# Fitting a minibinder to fungal uridylate kinase

The surface covered on fungal uridylate kinase, the target here, is a mix of helices and loops, with a glycine-rich loop, many charged side chains and scattered nonpolar patches. The binder is an 80-residue protein with three helices.

Target sequence: MTAATKTTPAFSPDQVSVVFVLGGPGAGKGTQCEKLVNDYSFVHLAAGDLLRAEQNREGSEFGELIKNYIKEGLIVPQEITLALLRNAISENVKNNRHKFLIDGFPRKMDQAISFERDIVESKFILFFDCPEDVMLQRLLERGKTSGRSDDNIESIKKRFKTFKDTSMPVIEYFETKSNVVRIRCDKPVDDVYKDVQAAIRDRL

Starting binder: HLSKAEKEAQLEAVGERFQALFHEFLYNTRTNPGFTRAEKERKIQEAIDIGLEIVRQAEDIYGGEYDRIQQEDMLNHPLD

Folding the sequences together gives this model.
């Protein structure tokens, strides 16, 4: 008797709780993540922070590779980002930390499918649902002080189109699985946070 | 051989098909207590297939521009 071996996730959802934090540019998800980390003992895994930290980690097999990709303006392969996420989850599980907010990932469907196939099924999606005109205004105001090269009108519109075309389908996919917590975020930060706290109370 | 505008129209059509699937699924989940496990699984797989097609078509039209934008957002988004 022979059967094809299926790839299984590295973790079960009973062992590791992952919440994907999604929202368009300027939705304010980073601020909400900071509050959740402080109040609920989540481990915050921001994909960009993992990439930056790995560039500087002594002994990293990926560090020089990541640095060269970013220096050359090249796209870091998703396999590296997935490996960093898996390694970070693994290290935290070894230290008895089992709850994660993943921020900045997934941003498109193939990332979402690969993560859940190879690492762990998510517990739910926290989606910050913000009108585009509110996000635009927030990003333009941030651009007056932030120094980010992508906080101008032309770049902001490209970021919105990218999100609509590739990231919104991820959110809608998870809604077919009844896995999305939608939070309106066109209101003050503390009012948004009250809604977040109410929505996750029964899911943790 | 399709123009960029024709490819963009196709991508928009795939996105609309995905939206229609999503709304049909929500409608059946809310209004059809007999909506079977097999029907749910089939719709989930269809959503996966269409979602991956959206990624493929966006990459064909915009290639590295979308990936660069996503990477810049990922690297530069404290409090985004």

Every structure and every effect on binding here is a computed prediction, and none is a measurement. Each round makes one or more substitutions in the reference, the best design so far, which is initially the starting binder.

## Round 1: L79→D

Binder L79 sits in the tail loop. The starting design has no reliably modelled position on the target, so its contacts are unknown. Does L79→D improve, impair or maintain predicted binding?

It likely maintains it, and the reference stays. D79 hydrogen-bonds to target T31, with no evident benefit.

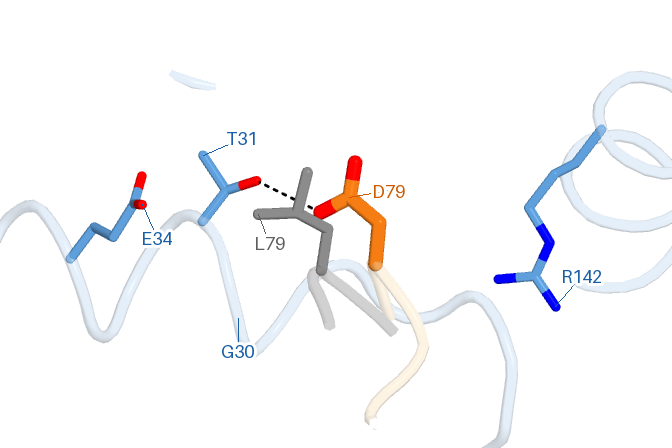
L79→D, with the old side chain gray, the new one orange and target G30, T31, E34 and R142 blue. In every panel, a dashed line is a polar contact in that particular model; the discussion ignores those that don't recur across predictions.

## Round 2: E59→W

Binder E59 lies in helix 2, with no assignable partners. How is binding affected by E59→W?

Negatively, by prediction. The variant also docks uncertainly, so contacts cannot explain the cost of trading an acid for a bulky ring.

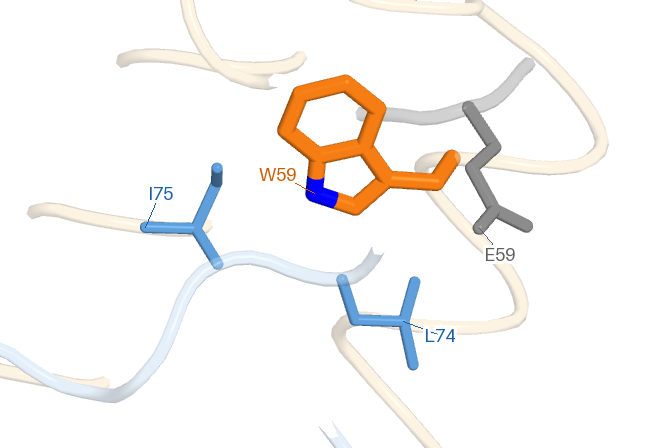
E59→W near target L74 and I75, with the old binder laid onto the new pose.

## Round 3: Q71→I

Binder Q71, in helix 3, likewise has no dependable contacts. Is Q71→I bad news for binding?

Yes, predicted binding suffers. Isoleucine's side chain cannot hydrogen-bond, but without a settled pose the cause remains open.

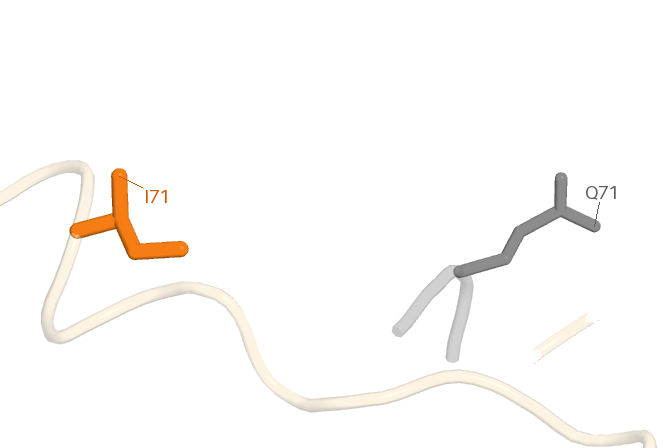
Q71→I, with the old binder laid onto the new pose and no target residue close enough to draw.

## Round 4: L52→G

Binder L52 belongs to helix 2, its partners undetermined. Would you expect L52→G to improve, impair or maintain binding?

It is predicted to impair it. Placement stays uncertain, though glycine removes nonpolar bulk and may loosen the helix.

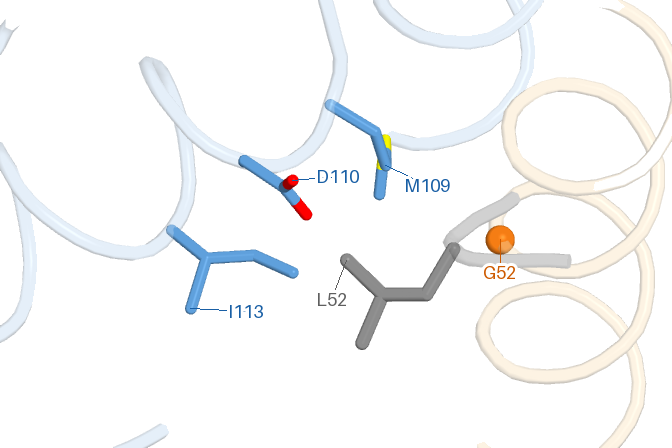
L52→G beside target M109, D110 and I113.

## Round 5: L75→D

Binder L75 sits late in helix 3, also without trustworthy contacts. How does L75→D affect binding?

Predicted binding falls. A charge replaces a greasy side chain, but no clear docking emerges to show why that matters.

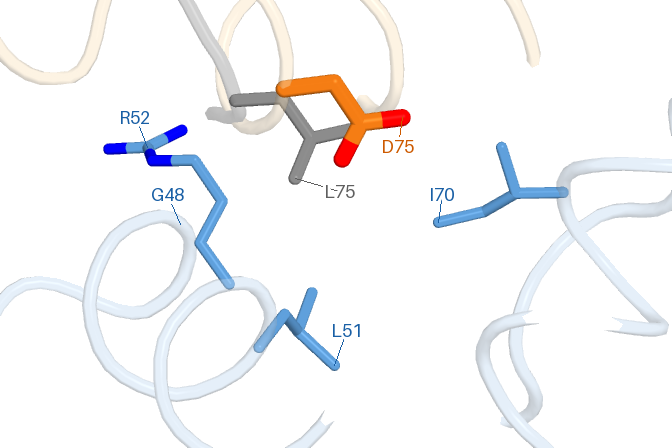
L75→D beside target G48, L51, R52 and I70.

## Round 6: D73→Q

Binder D73 is a helix 3 acid whose partners are unresolved. Does D73→Q spell trouble for binding?

Yes, binding is expected to weaken, so the starting design remains the reference. The lost charge may matter, although this pose too is unreliable.

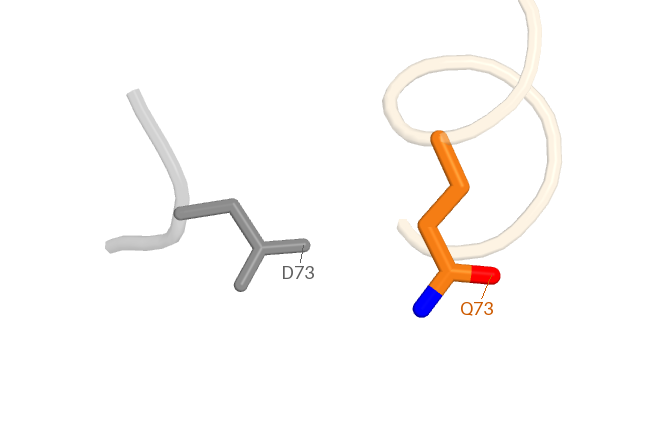
D73→Q, with the old binder laid onto the new pose and no target residue close enough to draw.

## Round 7: F22→R

Binder F22 is an aromatic residue in helix 1 with no established contacts. Does F22→R improve, impair or maintain predicted binding?

It likely improves it greatly, and this variant becomes the reference. R22 rests against target E172, E175 and T176 and forms a salt bridge with E175. A positive side chain probably suits this acidic patch and helps fix the binder's orientation.

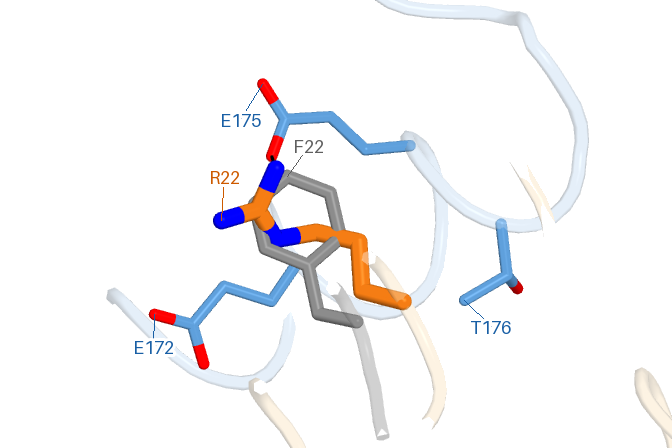
F22→R beside target E172, E175 and T176.

## Round 8: Q70→W/D80→N

Binder Q70, in helix 3, touches target R107 and T162 and hydrogen-bonds to T166 and the R107 backbone. In the tail, binder D80 meets target P25, bonds to the backbone of G26, G28 and K29, and forms salt bridges with R142 and R159. How is binding affected by Q70→W/D80→N?

Negatively, in the prediction. W70 still leans on target R107 but lacks the hydrogen bonds, while N80 only grazes P25, K29, G30 and R142. Binder M74 gains contacts with target G48 and R52, and binder E65 loses its salt bridge to target K158. Lost polar pairing is a plausible cause, but neither substitution can be blamed alone.

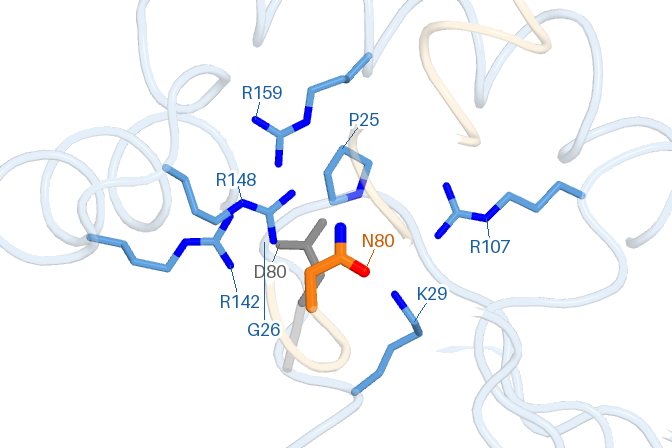
D80→N among target P25, G26, K29, R107, R142, R148 and R159.

## Round 9: D73→P

In the current reference, binder D73 forms salt bridges with target R107, R148 and R159, close to the like-charged D150. Is D73→P bad news for binding?

Yes, predicted binding suffers badly, and the binder no longer docks convincingly. Proline removes the charge and probably distorts helix 3. Glutamine also fared poorly here, suggesting that the acid itself matters.

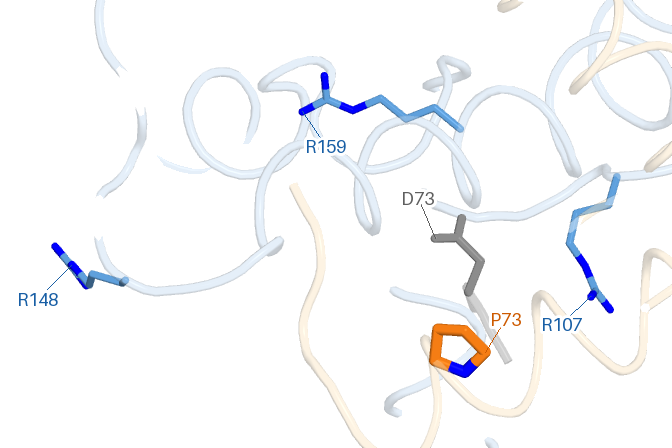
D73→P beside target R107, R148 and R159.

## Round 10: F25→Q

Binder F25, in helix 1, lies against target T176. Should F25→Q improve, impair or maintain binding?

It is predicted to impair it severely. Q25 still touches T176, so the contacts offer little explanation. A polar amide may simply cover this spot less well than a nonpolar ring.

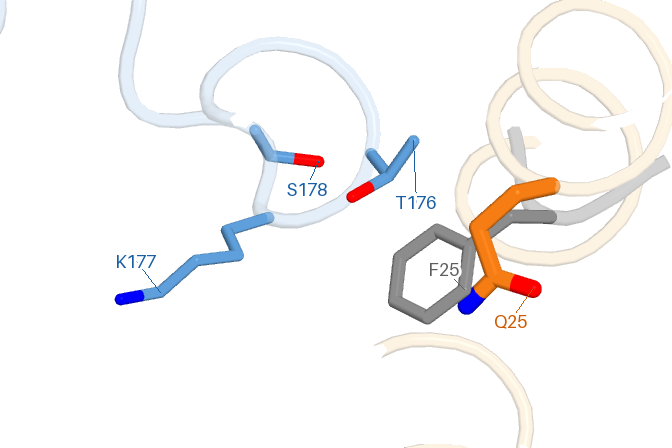
F25→Q beside target T176, K177 and S178.

## Round 11: Q70→S

Binder Q70 reaches from helix 3 to target R107, T162 and T166. What does Q70→S do to binding?

Predicted binding drops sharply. S70 merely brushes target R107 and T162, apparently too short for glutamine's hydrogen bonds. Elsewhere, binder V55 loses target M109 and binder Y62 loses target K161, while binder R30 gains a hydrogen bond to target S178.

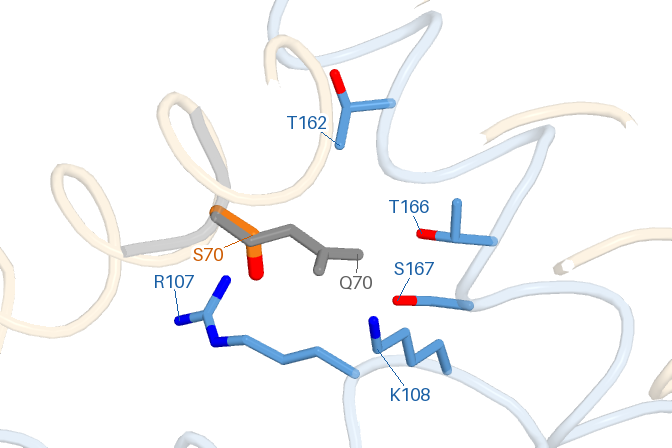
Q70→S among target R107, K108, T162, T166 and S167.

## Round 12: F25→S

Binder F25 still sets its ring against target T176. Is F25→S a setback for binding?

Yes, modelled binding weakens. S25 keeps the contact and adds a hydrogen bond to the T176 backbone, but binder D73 loses its salt bridge to target R107. The new bond seems not to repay the loss of nonpolar surface.

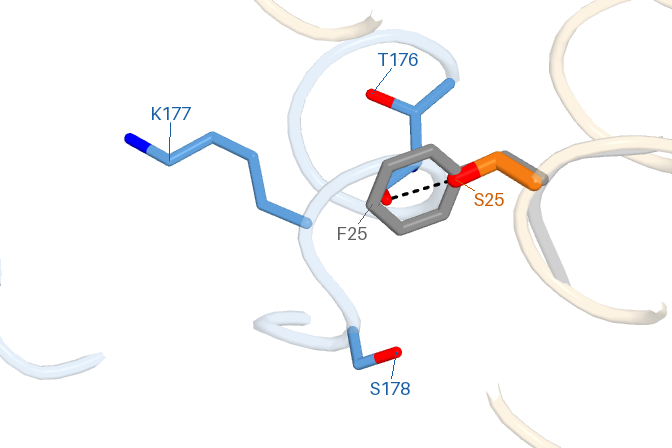
F25→S beside target T176, K177 and S178.

## Round 13: D67→E

Binder D67, in helix 3, touches target I75 and forms a salt bridge with K108. Does D67→E improve, impair or maintain predicted binding?

It likely impairs it. E67 keeps the same partners, while the distant binder I44 loses touch with target K177. The local contacts do not explain the decline.

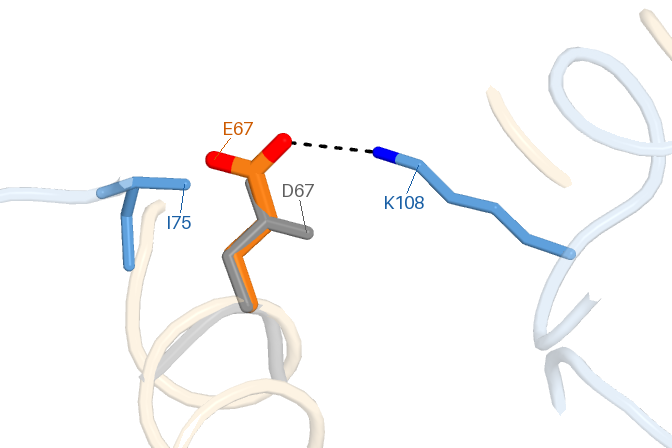
D67→E beside target I75 and K108.

## Round 14: L26→K/L52→I

Binder L26, in helix 1, skims target E175 and S178, while binder L52, in helix 2, presses on target M109 and D110. How does binding respond to L26→K/L52→I?

Very negatively, by prediction, and no dependable pose remains. The added charge or the altered branching could be responsible, and this round cannot separate them.

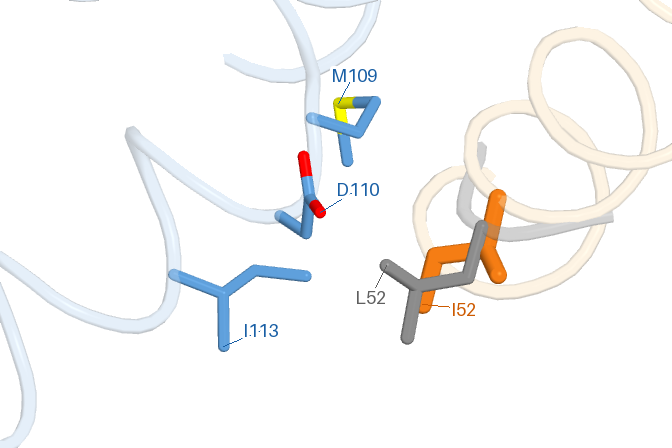
L52→I beside target M109, D110 and I113.

## Round 15: F25→I

The reference retains binder F25 against target T176. Is F25→I bad news for binding?

No, it is good news: predicted binding rises, and I25 joins R22 in the reference. The partner is still target T176. Since glutamine and serine both did worse than phenylalanine, the site appears to prefer a nonpolar side chain, with the more compact isoleucine perhaps fitting better.

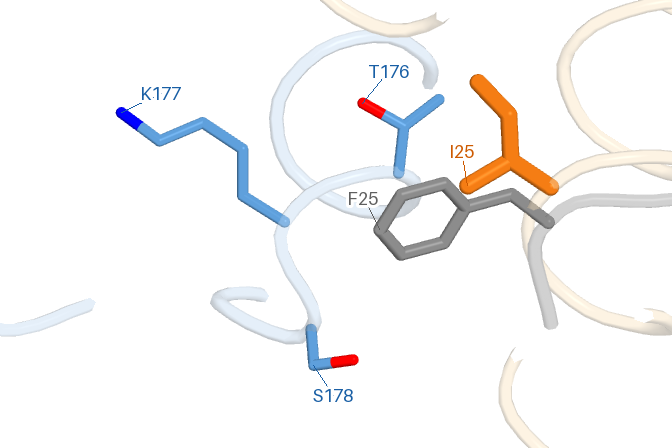
F25→I beside target T176, K177 and S178.

## Round 16: I48→K

Binder I48, in helix 2, nestles against target I113 and Y173. Would you expect I48→K to improve, impair or maintain binding?

It is predicted to improve it, and K48 is carried forward. Lysine keeps the same partners, presumably through its hydrocarbon stem. Binder I44 gains contact with target Y173, while binder L79 loses a backbone hydrogen bond to target G30. A small shift in seating may account for the gain.

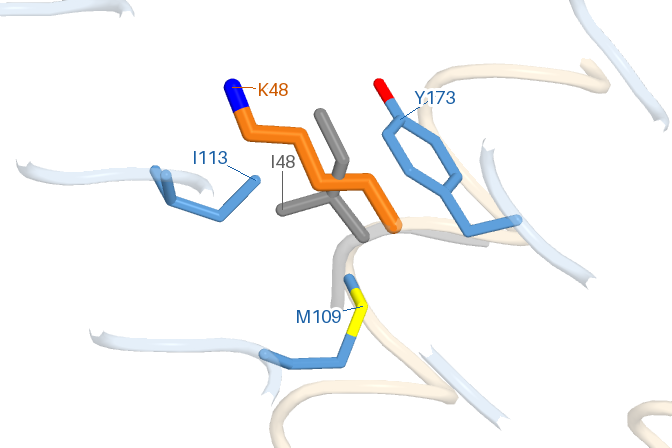
I48→K beside target M109, I113 and Y173.

## Round 17: Y66→T/Q71→M

In helix 3, binder Y66 lies across target K161, T162, D165 and T166, hydrogen-bonding to K161 and D165. Binder Q71 touches target I75 and bonds to the backbone of L74 and V76. How is binding affected by Y66→T/Q71→M?

Predicted binding falls steeply, and the binder's placement becomes uncertain. Threonine lacks tyrosine's reach and methionine lacks glutamine's amide, so either loss, or both, may be responsible.

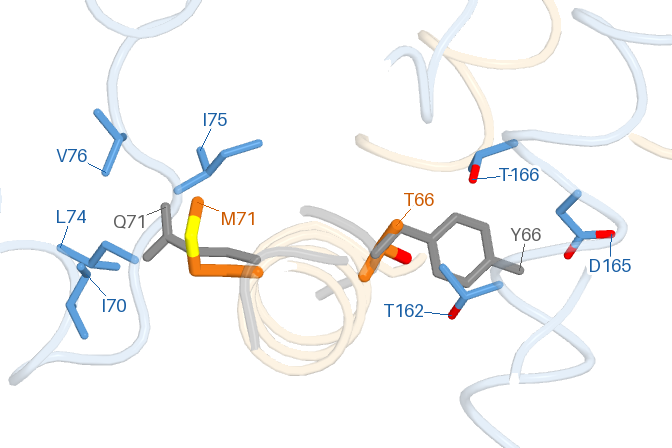
Y66→T/Q71→M among target I70, L74, I75, V76, T162, D165 and T166.

## Round 18: A58→Q/L79→D

Binder A58, in helix 2, makes no consistent target contact, and binder L79, in the tail, only grazes target R142. Does A58→Q/L79→D hurt binding?

No, predicted binding rises, and both substitutions enter the reference. Q58 hydrogen-bonds to the backbone of target D165, and D79 forms salt bridges with target R142 and R148. Either could contribute. L79→D alone was neutral in round 1, but that binder had no settled starting pose, so the credit cannot be divided.

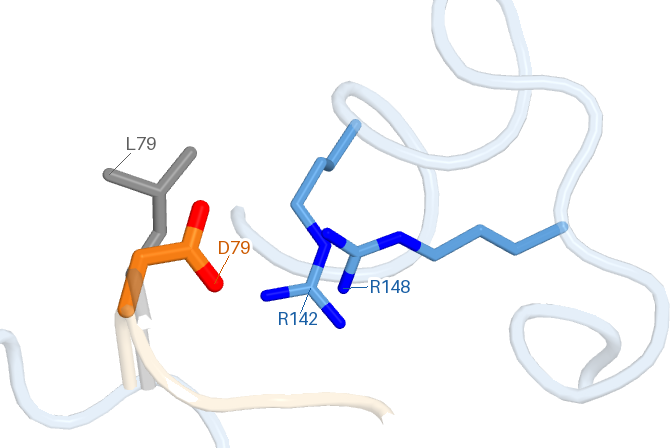
L79→D beside target R142 and R148.

## The design with F22→R/F25→I/I48→K/A58→Q/L79→D

This variant ranks best overall, with a confidently modelled interface and far better predicted binding than the start.

Final binder: HLSKAEKEAQLEAVGERFQALRHEILYNTRTNPGFTRAEKERKIQEAKDIGLEIVRQQEDIYGGEYDRIQQEDMLNHPDD

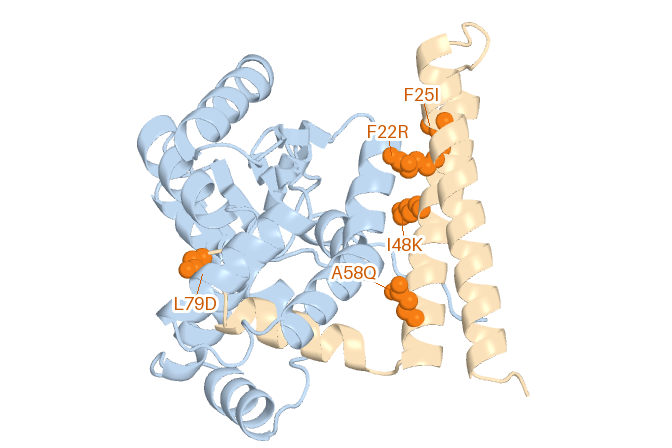
The whole complex, with the target pale blue, the binder pale orange and the side chains that differ from the start as orange spheres.

## What this target wants from a binder

The predictions favor complementary charges. Binder acids D73, D79 and D80 face the target's arginine cluster of R107, R142, R148 and R159, while binder E59 and D67 pair with target K108. Binder R22, the substitution with the largest predicted gain, answers target E175.

They also favor nonpolar packing: binder I25 on target T176, binder L52 and V55 around target M109, and binder M74 and L75 against target L51. At binder position 48, lysine is preferred to isoleucine beside target I113 and Y173. Binder Y66, Q70 and Q71, joined by Q58, supply polar groups with enough reach to hydrogen-bond, often to the target's backbone.

The predictions argue against removing the acid at binder position 73, placing glutamine or serine at 25, shortening Q70, lengthening D67, or giving up the leucines at 52 and 75. They also disfavor tryptophan at 59 and a nonpolar replacement for Q71.